The target is the sulfur carrier protein ThiS from Vibrio: MSDTEIRFNDKPLVLEKPTSVEQLVKEQELPETGFAIALNNKVLPRSKWADKQLEHGDSVNLFRAIAGG

The starting binder is a nanobody of 122 residues: DVQLVESGGGSVQAGGSLRLSCAASGRTDGYALSAWFRQAPGKEREFVVAIRISDRRTSYADSVKGRFTISVDNAKDTVYLQMNSLKPEDTAVYYCAAIVRDYDTDEYYLYWGLGTQVTVSS

Modelled complex:
């Protein structure tokens, strides 16, 4: 079985199925609001999360979004 | 390119204080957000605090609220993290991070510093 391995907040994470950024957020039980994601050090707008498939070697970093208050 | 250099790390007894600095150079005109993260050995990198450069609005992790304060100098090229009431669990490598707009691509990029060690002994 061939697995995809990414780095999530600088920690290895093995994905056993094709996984989008949106699916990763749900599987990690993260809040759906209040944070932003950088994929390979480029900020990925929330509107693009569902369309972005994670690949082996991807680096995903979470940071708190600063919204109006 | 943006370069971030942390300083101010060191060793301190529990209950003590340290002030970290993060100096940014390069293309600071696109500098949108500055943040501090920390990573203890064997753990994932954890968010500590962020500040939006345009209006200085902040967001803190619950574990540091009331003890840590982020600020930015008037030139918007140095970010400070004042750490008070330090606890042994605050021991980590602290990384400065920045979100910077690249005007050539109109995209935002995340940059990291090299880290500075903070050690809090009981």
């Amino acid at each position: 079985m061939s697995d995809t391995e990414i780095r999530f907040n600088d920690k290895p994470l093995v994905l056993e199925k094709p996984t989008s950024v949106e699916q990763l957020v749900k599987e990690q039980e993260l809040p759906e609001t209040g944070f932003a994601i950088a994929l390979n050090n480029k900020v990925l707008p929330r509107s693009k999360w569902a369309d972005k498939q994670l690949e082996h070697g991807d680096s995903v970093n979470l940071f708190r979004a600063i919204a109006g208050g | 390119d943006v370069q971030l250099v942390e300083s101010g790390g060191g060793s301190v007894q529990a209950g003590g204080s340290l002030r970290l600095s993060c100096a940014a150079s390069g293309r600071t005109d696109g500098y949108a957000l500055s943040a501090w993260f920390r990573q203890a050995p064997g753990k994932e990198r954890e968010f500590v605090v962020a500040i939006r450069i345009s209006d200085r609005r902040t967001s803190y992790a619950d574990s540091v609220k009331g003890r840590f304060t982020i600020s930015v100098d008037n030139a918007k090229d140095t970010v400070y993290l004042q750490m008070n009431s330090l606890k042994p669990e605050d021991t980590a490598v602290y990384y400065c991070a920045a979100i910077v707009r690249d005007y050539d691509t109109d995209e935002y990029y995340l940059y990291w510093g090299l880290g500075t060690q903070v050690t809090v002994s009981s």

The site spans a group of target strands and loops, running out to the C-terminal tail. The binder's framework meets target N9, D10, K11, F63 and R64, its CDR3 lies along target N41 to V43, and its CDR1 and CDR2 flank target I66. Residues are numbered sequentially along each chain, not by an antibody scheme. All structures and binding changes here are computed, and none is confirmed by measurement. Each design is made from the best so far, called the working design, and compared with it.

The S59R variant is expected to leave the binder about as able to bind. In CDR2, serine hydrogen-bonds to target R64. Arginine still rests against R64 but trades that bond for a nearby like charge, with no evident net cost. The mutation is not kept.

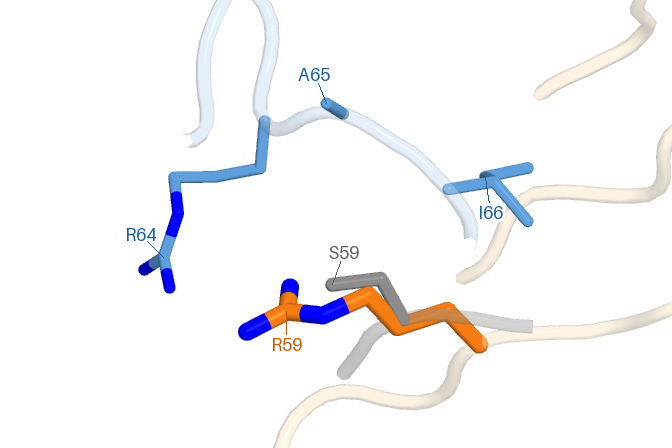
S59R beside target R64, A65 and I66, with the old side chain gray, the new one orange and target residues blue. The close-ups each come from a single predicted structure, whose polar contacts are dashed; the discussion ignores those that don't recur across predictions.

R57L is predicted to leave binding much as it is. This CDR2 arginine lies against target I66, which leucine only grazes, and binder R45 loses its salt bridge to target D10 while gaining a hydrogen bond to target N61. The starting binder remains the working design.

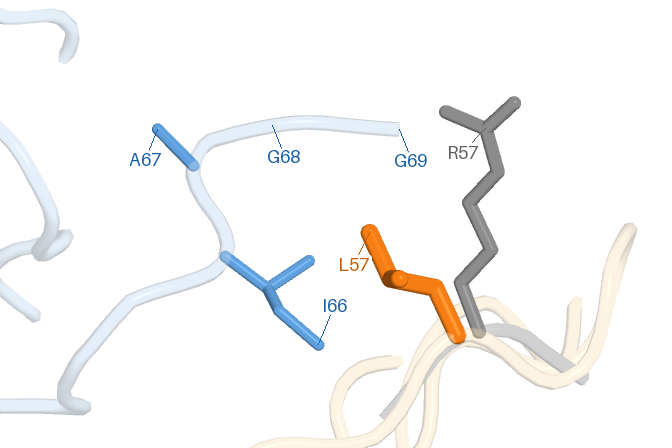
R57L with target I66 through G69.

In terms of modelled binding, I99D/Y109F makes the binder far inferior to the working design. No reliable pose emerges. In CDR3, I99 had covered target V43 and F63, while Y109 lay against target K42. A charge on that hydrophobic patch is the likelier culprit, though neither mutation is tested alone.

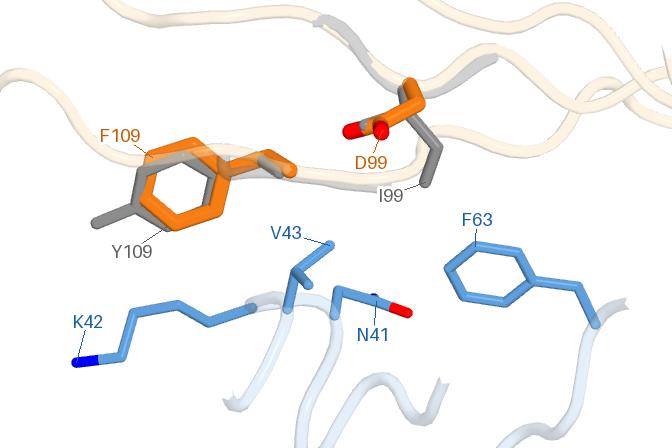
I99D/Y109F laid onto the earlier pose, with target N41, K42, V43 and F63.

The A50V/L110G variant is expected to be much less able to bind, and it cannot be placed with confidence. A50 in CDR2 only brushed target I66, but L110 in CDR3 nestled among target A38, N41 and N61 and paired its backbone with N41. Glycine would vacate that space and may loosen the pairing, although the valine could contribute to the loss.

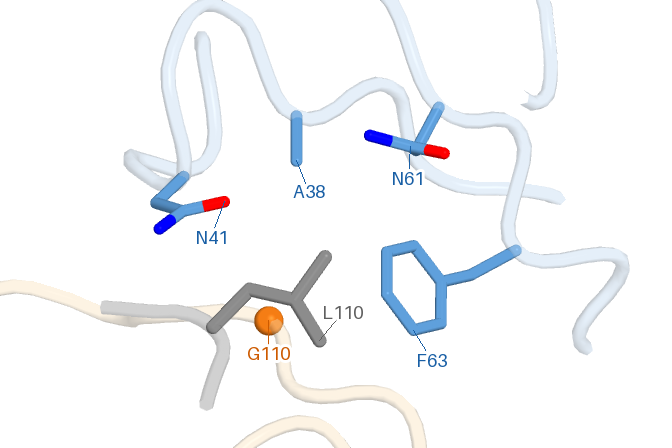
L110G with target A38, N41, N61 and F63.

What L33Y/E107D does to predicted binding is strengthen it. Tyrosine in CDR1 takes over leucine's contact with target I66, and aspartate in CDR3 preserves the salt bridge to target K42. The ring offers a broader surface and the shorter acid is less flexible, but the unchanged contacts do not reveal which matters. Both mutations enter the working design.

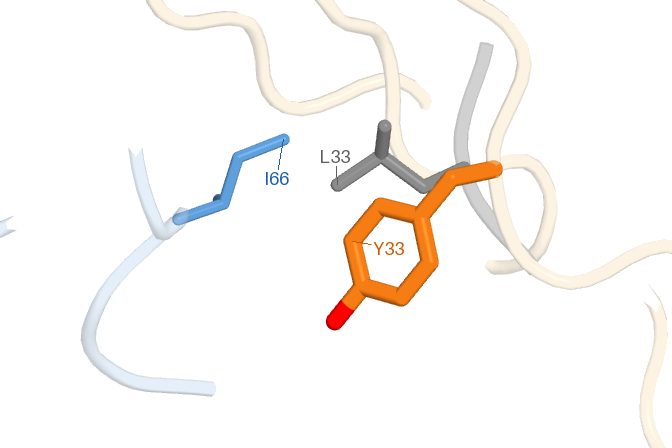
L33Y against target I66.

In the prediction, S59G/I99N/Y108N/L110G falls far below the working design and has no dependable pose. Besides shrinking the residue next to target R64, it replaces three CDR3 side chains that covered target V43, F63, A38 and N41. So much nonpolar contact is probably hard to spare.

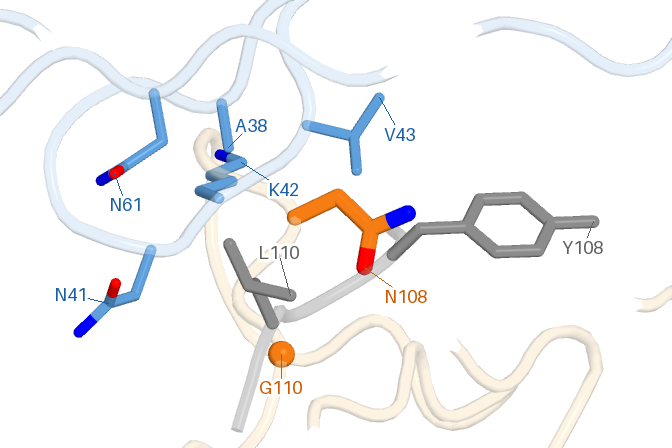
Y108N and L110G laid onto the earlier pose, with target A38, N41, K42, V43 and N61.

The R57S variant is predicted to bind less well. In the current working design, R57 hydrogen-bonds to the backbone of target A67, whereas serine just grazes target I66. Since leucine was tolerated earlier, side-chain size may matter here as well as hydrogen bonding. Arginine stays.

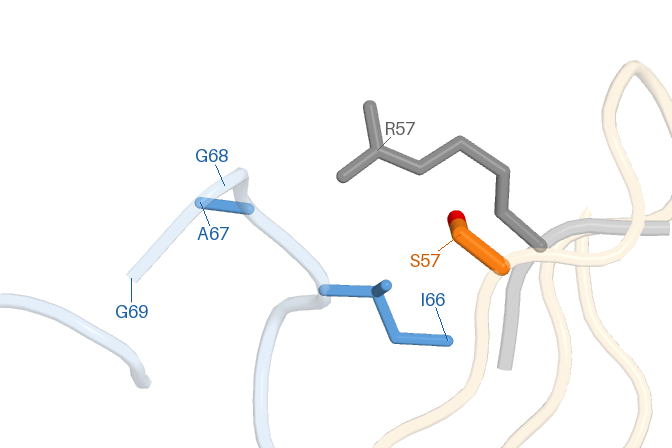
R57S with target I66 through G69.

Y33G/R52I weakens modelled binding. Glycine gives up the contact with target I66. Isoleucine at 52, in CDR2, still touches I66 but cannot replace arginine's hydrogen bond to the backbone of target G68. Either loss could loosen the hold on the tail, and the pair is dropped.

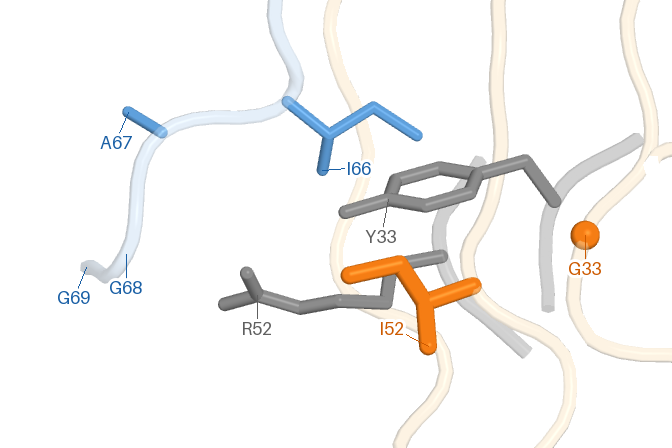
Y33G/R52I with target I66 through G69.

D29S/Y33A/S34A/V100F is computed to yield a poorer binder than the working design. Of these positions, only 33 had a steady target contact, and alanine there no longer reaches target I66. Binder R45 also loses its backbone bond to target N9. The result again suggests value in a large residue at 33, without isolating it.

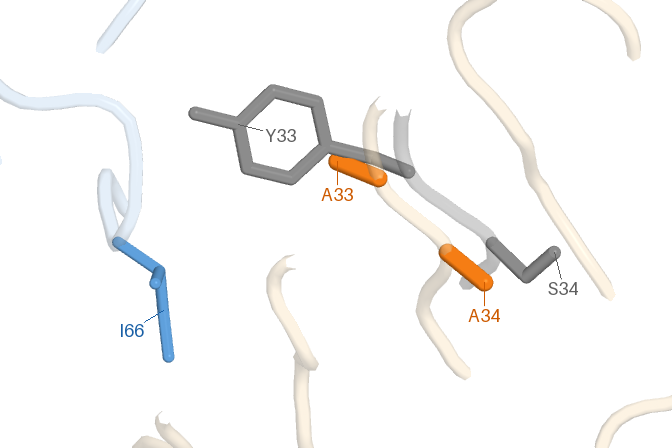
Y33A and S34A near target I66.

The A35L/R57K/T58H/Y108F variant is expected to be better able to bind. Leucine in CDR1 reaches target F63, which alanine did not, and F108 retains both the side-chain contact and the backbone bond with target V43. K57 gives up the bond to target A67, and H58, like threonine, only skims target I66. Added hydrophobic cover for F63 is a plausible source of the gain, but the four mutations share the credit and are all carried forward.

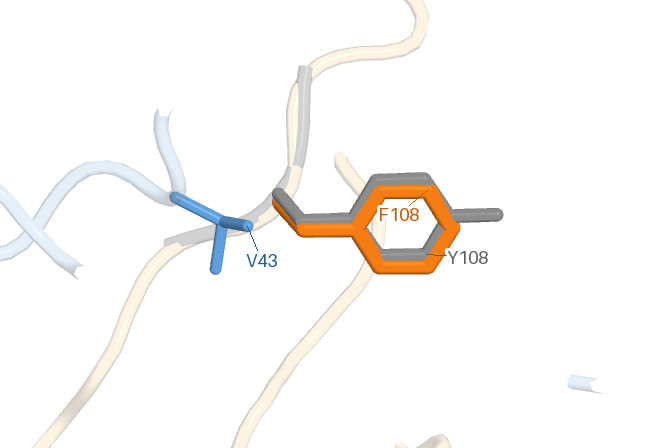
Y108F against target V43.

H58T/D107E, which restores two starting residues, is predicted to weaken binding. Position 58 still skims target I66, position 107 still forms its salt bridge to target K42, and binder K57 even gains contacts with the tail. The contacts do not explain the decline. H58 and D107 are retained, since at least one appears useful.

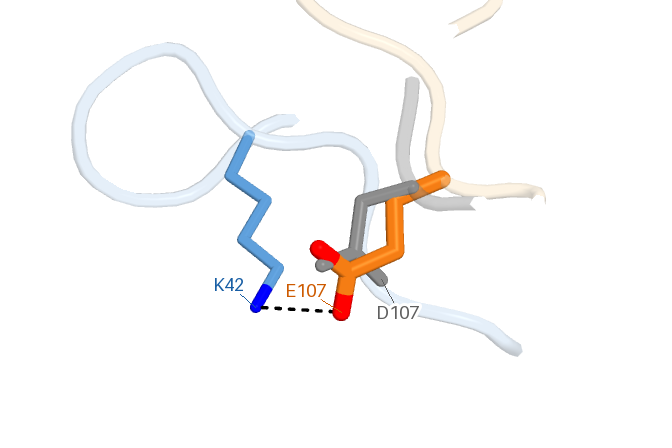
D107E beside target K42.

In terms of predicted binding, I51Q/F108I leaves the binder inferior to the working design. I108 keeps both kinds of contact with target V43, and CDR2 position 51 remains marginal to target I66. An aromatic ring may cover V43 better, or glutamine may disturb the binder's own packing, but the contacts cannot decide between these readings.

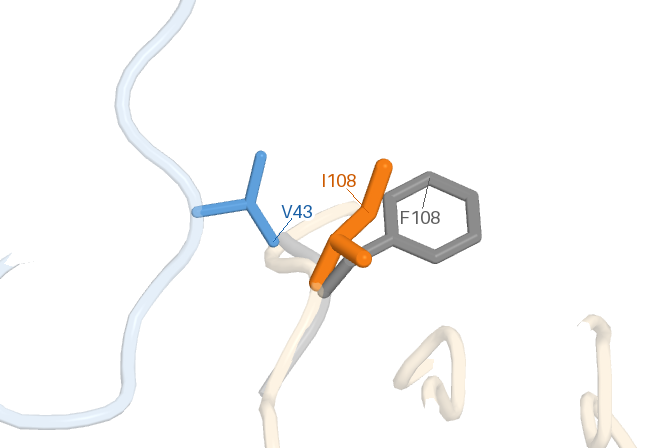
F108I against target V43.

The S59W variant is expected to be far less able to bind. Serine by now only brushes target R64 to I66, whereas tryptophan presses on target A65 and hydrogen-bonds to its backbone. Across the interface, however, binder Q39 and E44 lose hydrogen bonds to target D10 and N9. The rigid ring may shift the whole binder in a way that the flexible arginine did not. A new local contact need not be a net gain.

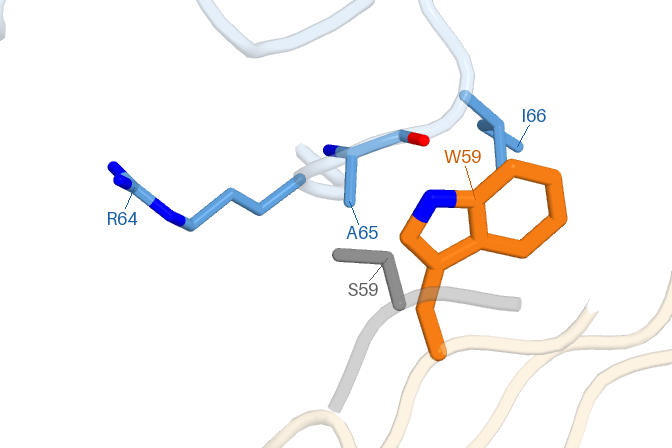
S59W with target R64, A65 and I66.

S59G/Y109L weakens computed binding. Glycine loses a faint touch on target A65, and leucine continues to lie against target K42. Tyrosine's flat ring may suit the lysine chain better, or glycine may make CDR2 too mobile. The contacts change too little to say, and neither mutation is kept.

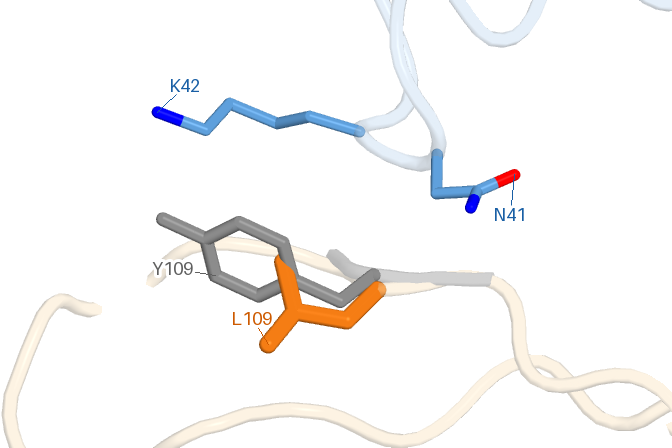
Y109L with target N41 and K42.

L110N is predicted to make the binder far inferior to the working design, with no trustworthy pose. This single mutation isolates the leucine that sits against target A38 and N41. Asparagine is similar in size and could in principle make the same backbone bond, so the nonpolar side chain itself seems to be what the position needs.

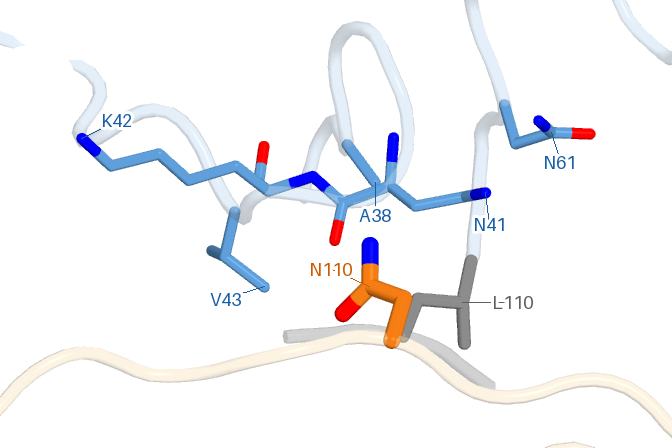
L110N laid onto the earlier pose, with target A38, N41, K42, V43 and N61.

The L35F/I51L/Y109T/L110Y variant is expected to be much less able to bind, and its placement is uncertain. It enlarges the residues facing target F63 and A38, shrinks the one beside target K42, and alters a marginal neighbor of target I66. Crowding at 110 would fit a space suited to leucine, though any of the four mutations could contribute.

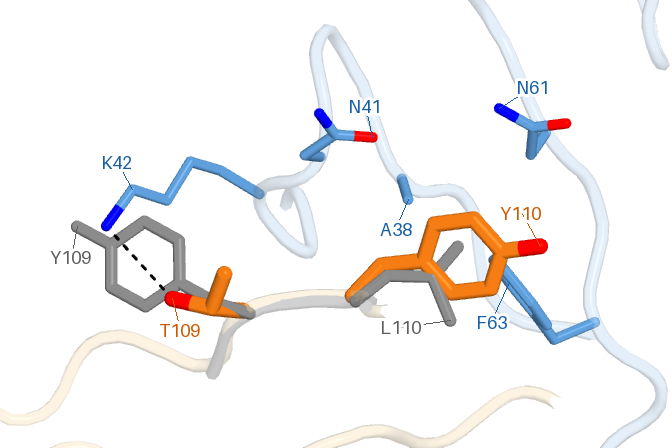
Y109T and L110Y with target A38, N41, K42, N61 and F63.

What A32Y does to modelled binding is strengthen it. Alanine in CDR1 had no steady target contact, while tyrosine rests on the target's terminal G69 and hydrogen-bonds to its backbone. Neighboring binder Y33 gains contacts with target F63 and G69 and a hydrogen bond to the I66 backbone. Glycine leaves its backbone exposed, so a residue offering both a flat face and a hydroxyl plausibly suits this tail. The mutation is kept.

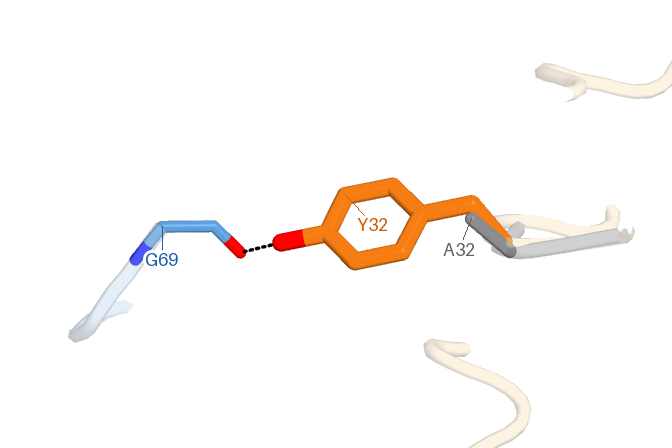
A32Y against target G69.

The best design overall carries A32Y/L33Y/A35L/R57K/T58H/E107D/Y108F, has a confidently modelled interface, and is predicted to bind far better than the start: DVQLVESGGGSVQAGGSLRLSCAASGRTDGYYYSLWFRQAPGKEREFVVAIRISDRKHSYADSVKGRFTISVDNAKDTVYLQMNSLKPEDTAVYYCAAIVRDYDTDDFYLYWGLGTQVTVSS

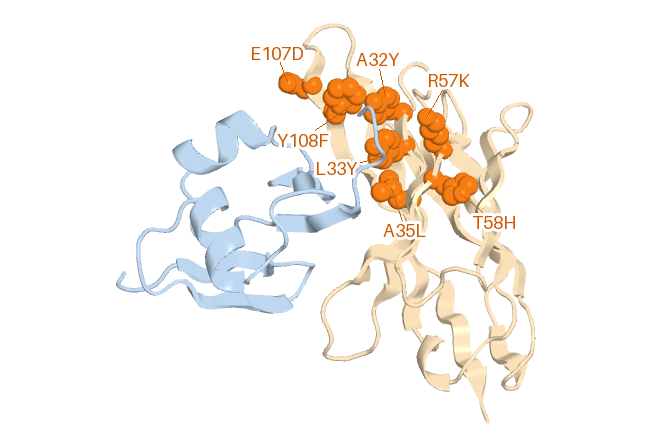
The final complex, with the target pale blue, the binder pale orange and side chains that differ from the start as orange spheres.

For this target, the predictions favor a hydrophobic center with polar contacts around it. Binder L35, F37, F47 and I99 cover target F63, while I99 and an aromatic residue at 108 cover target V43. Leucine at 110 fits against target A38 and N41, and the backbones of 108 and 110 pair with V43 and N41. Target K42 is met by an acid at 107, aspartate in the best design, and by Y109. The target's tail is held by tyrosines at 32 and 33 and by R52, all hydrogen-bonding to its backbone. In the framework, which was never mutated, Q39, E44 and R45 engage the target's N9 and D10 loop, and Y60 and D62 engage target R64.

The predictions argue most directly against asparagine at 110, tryptophan at 59 and serine at 57. From combined mutations, and so less certainly, they also discourage polar residues at 99, small ones at 33, and either glycine or tyrosine at 110.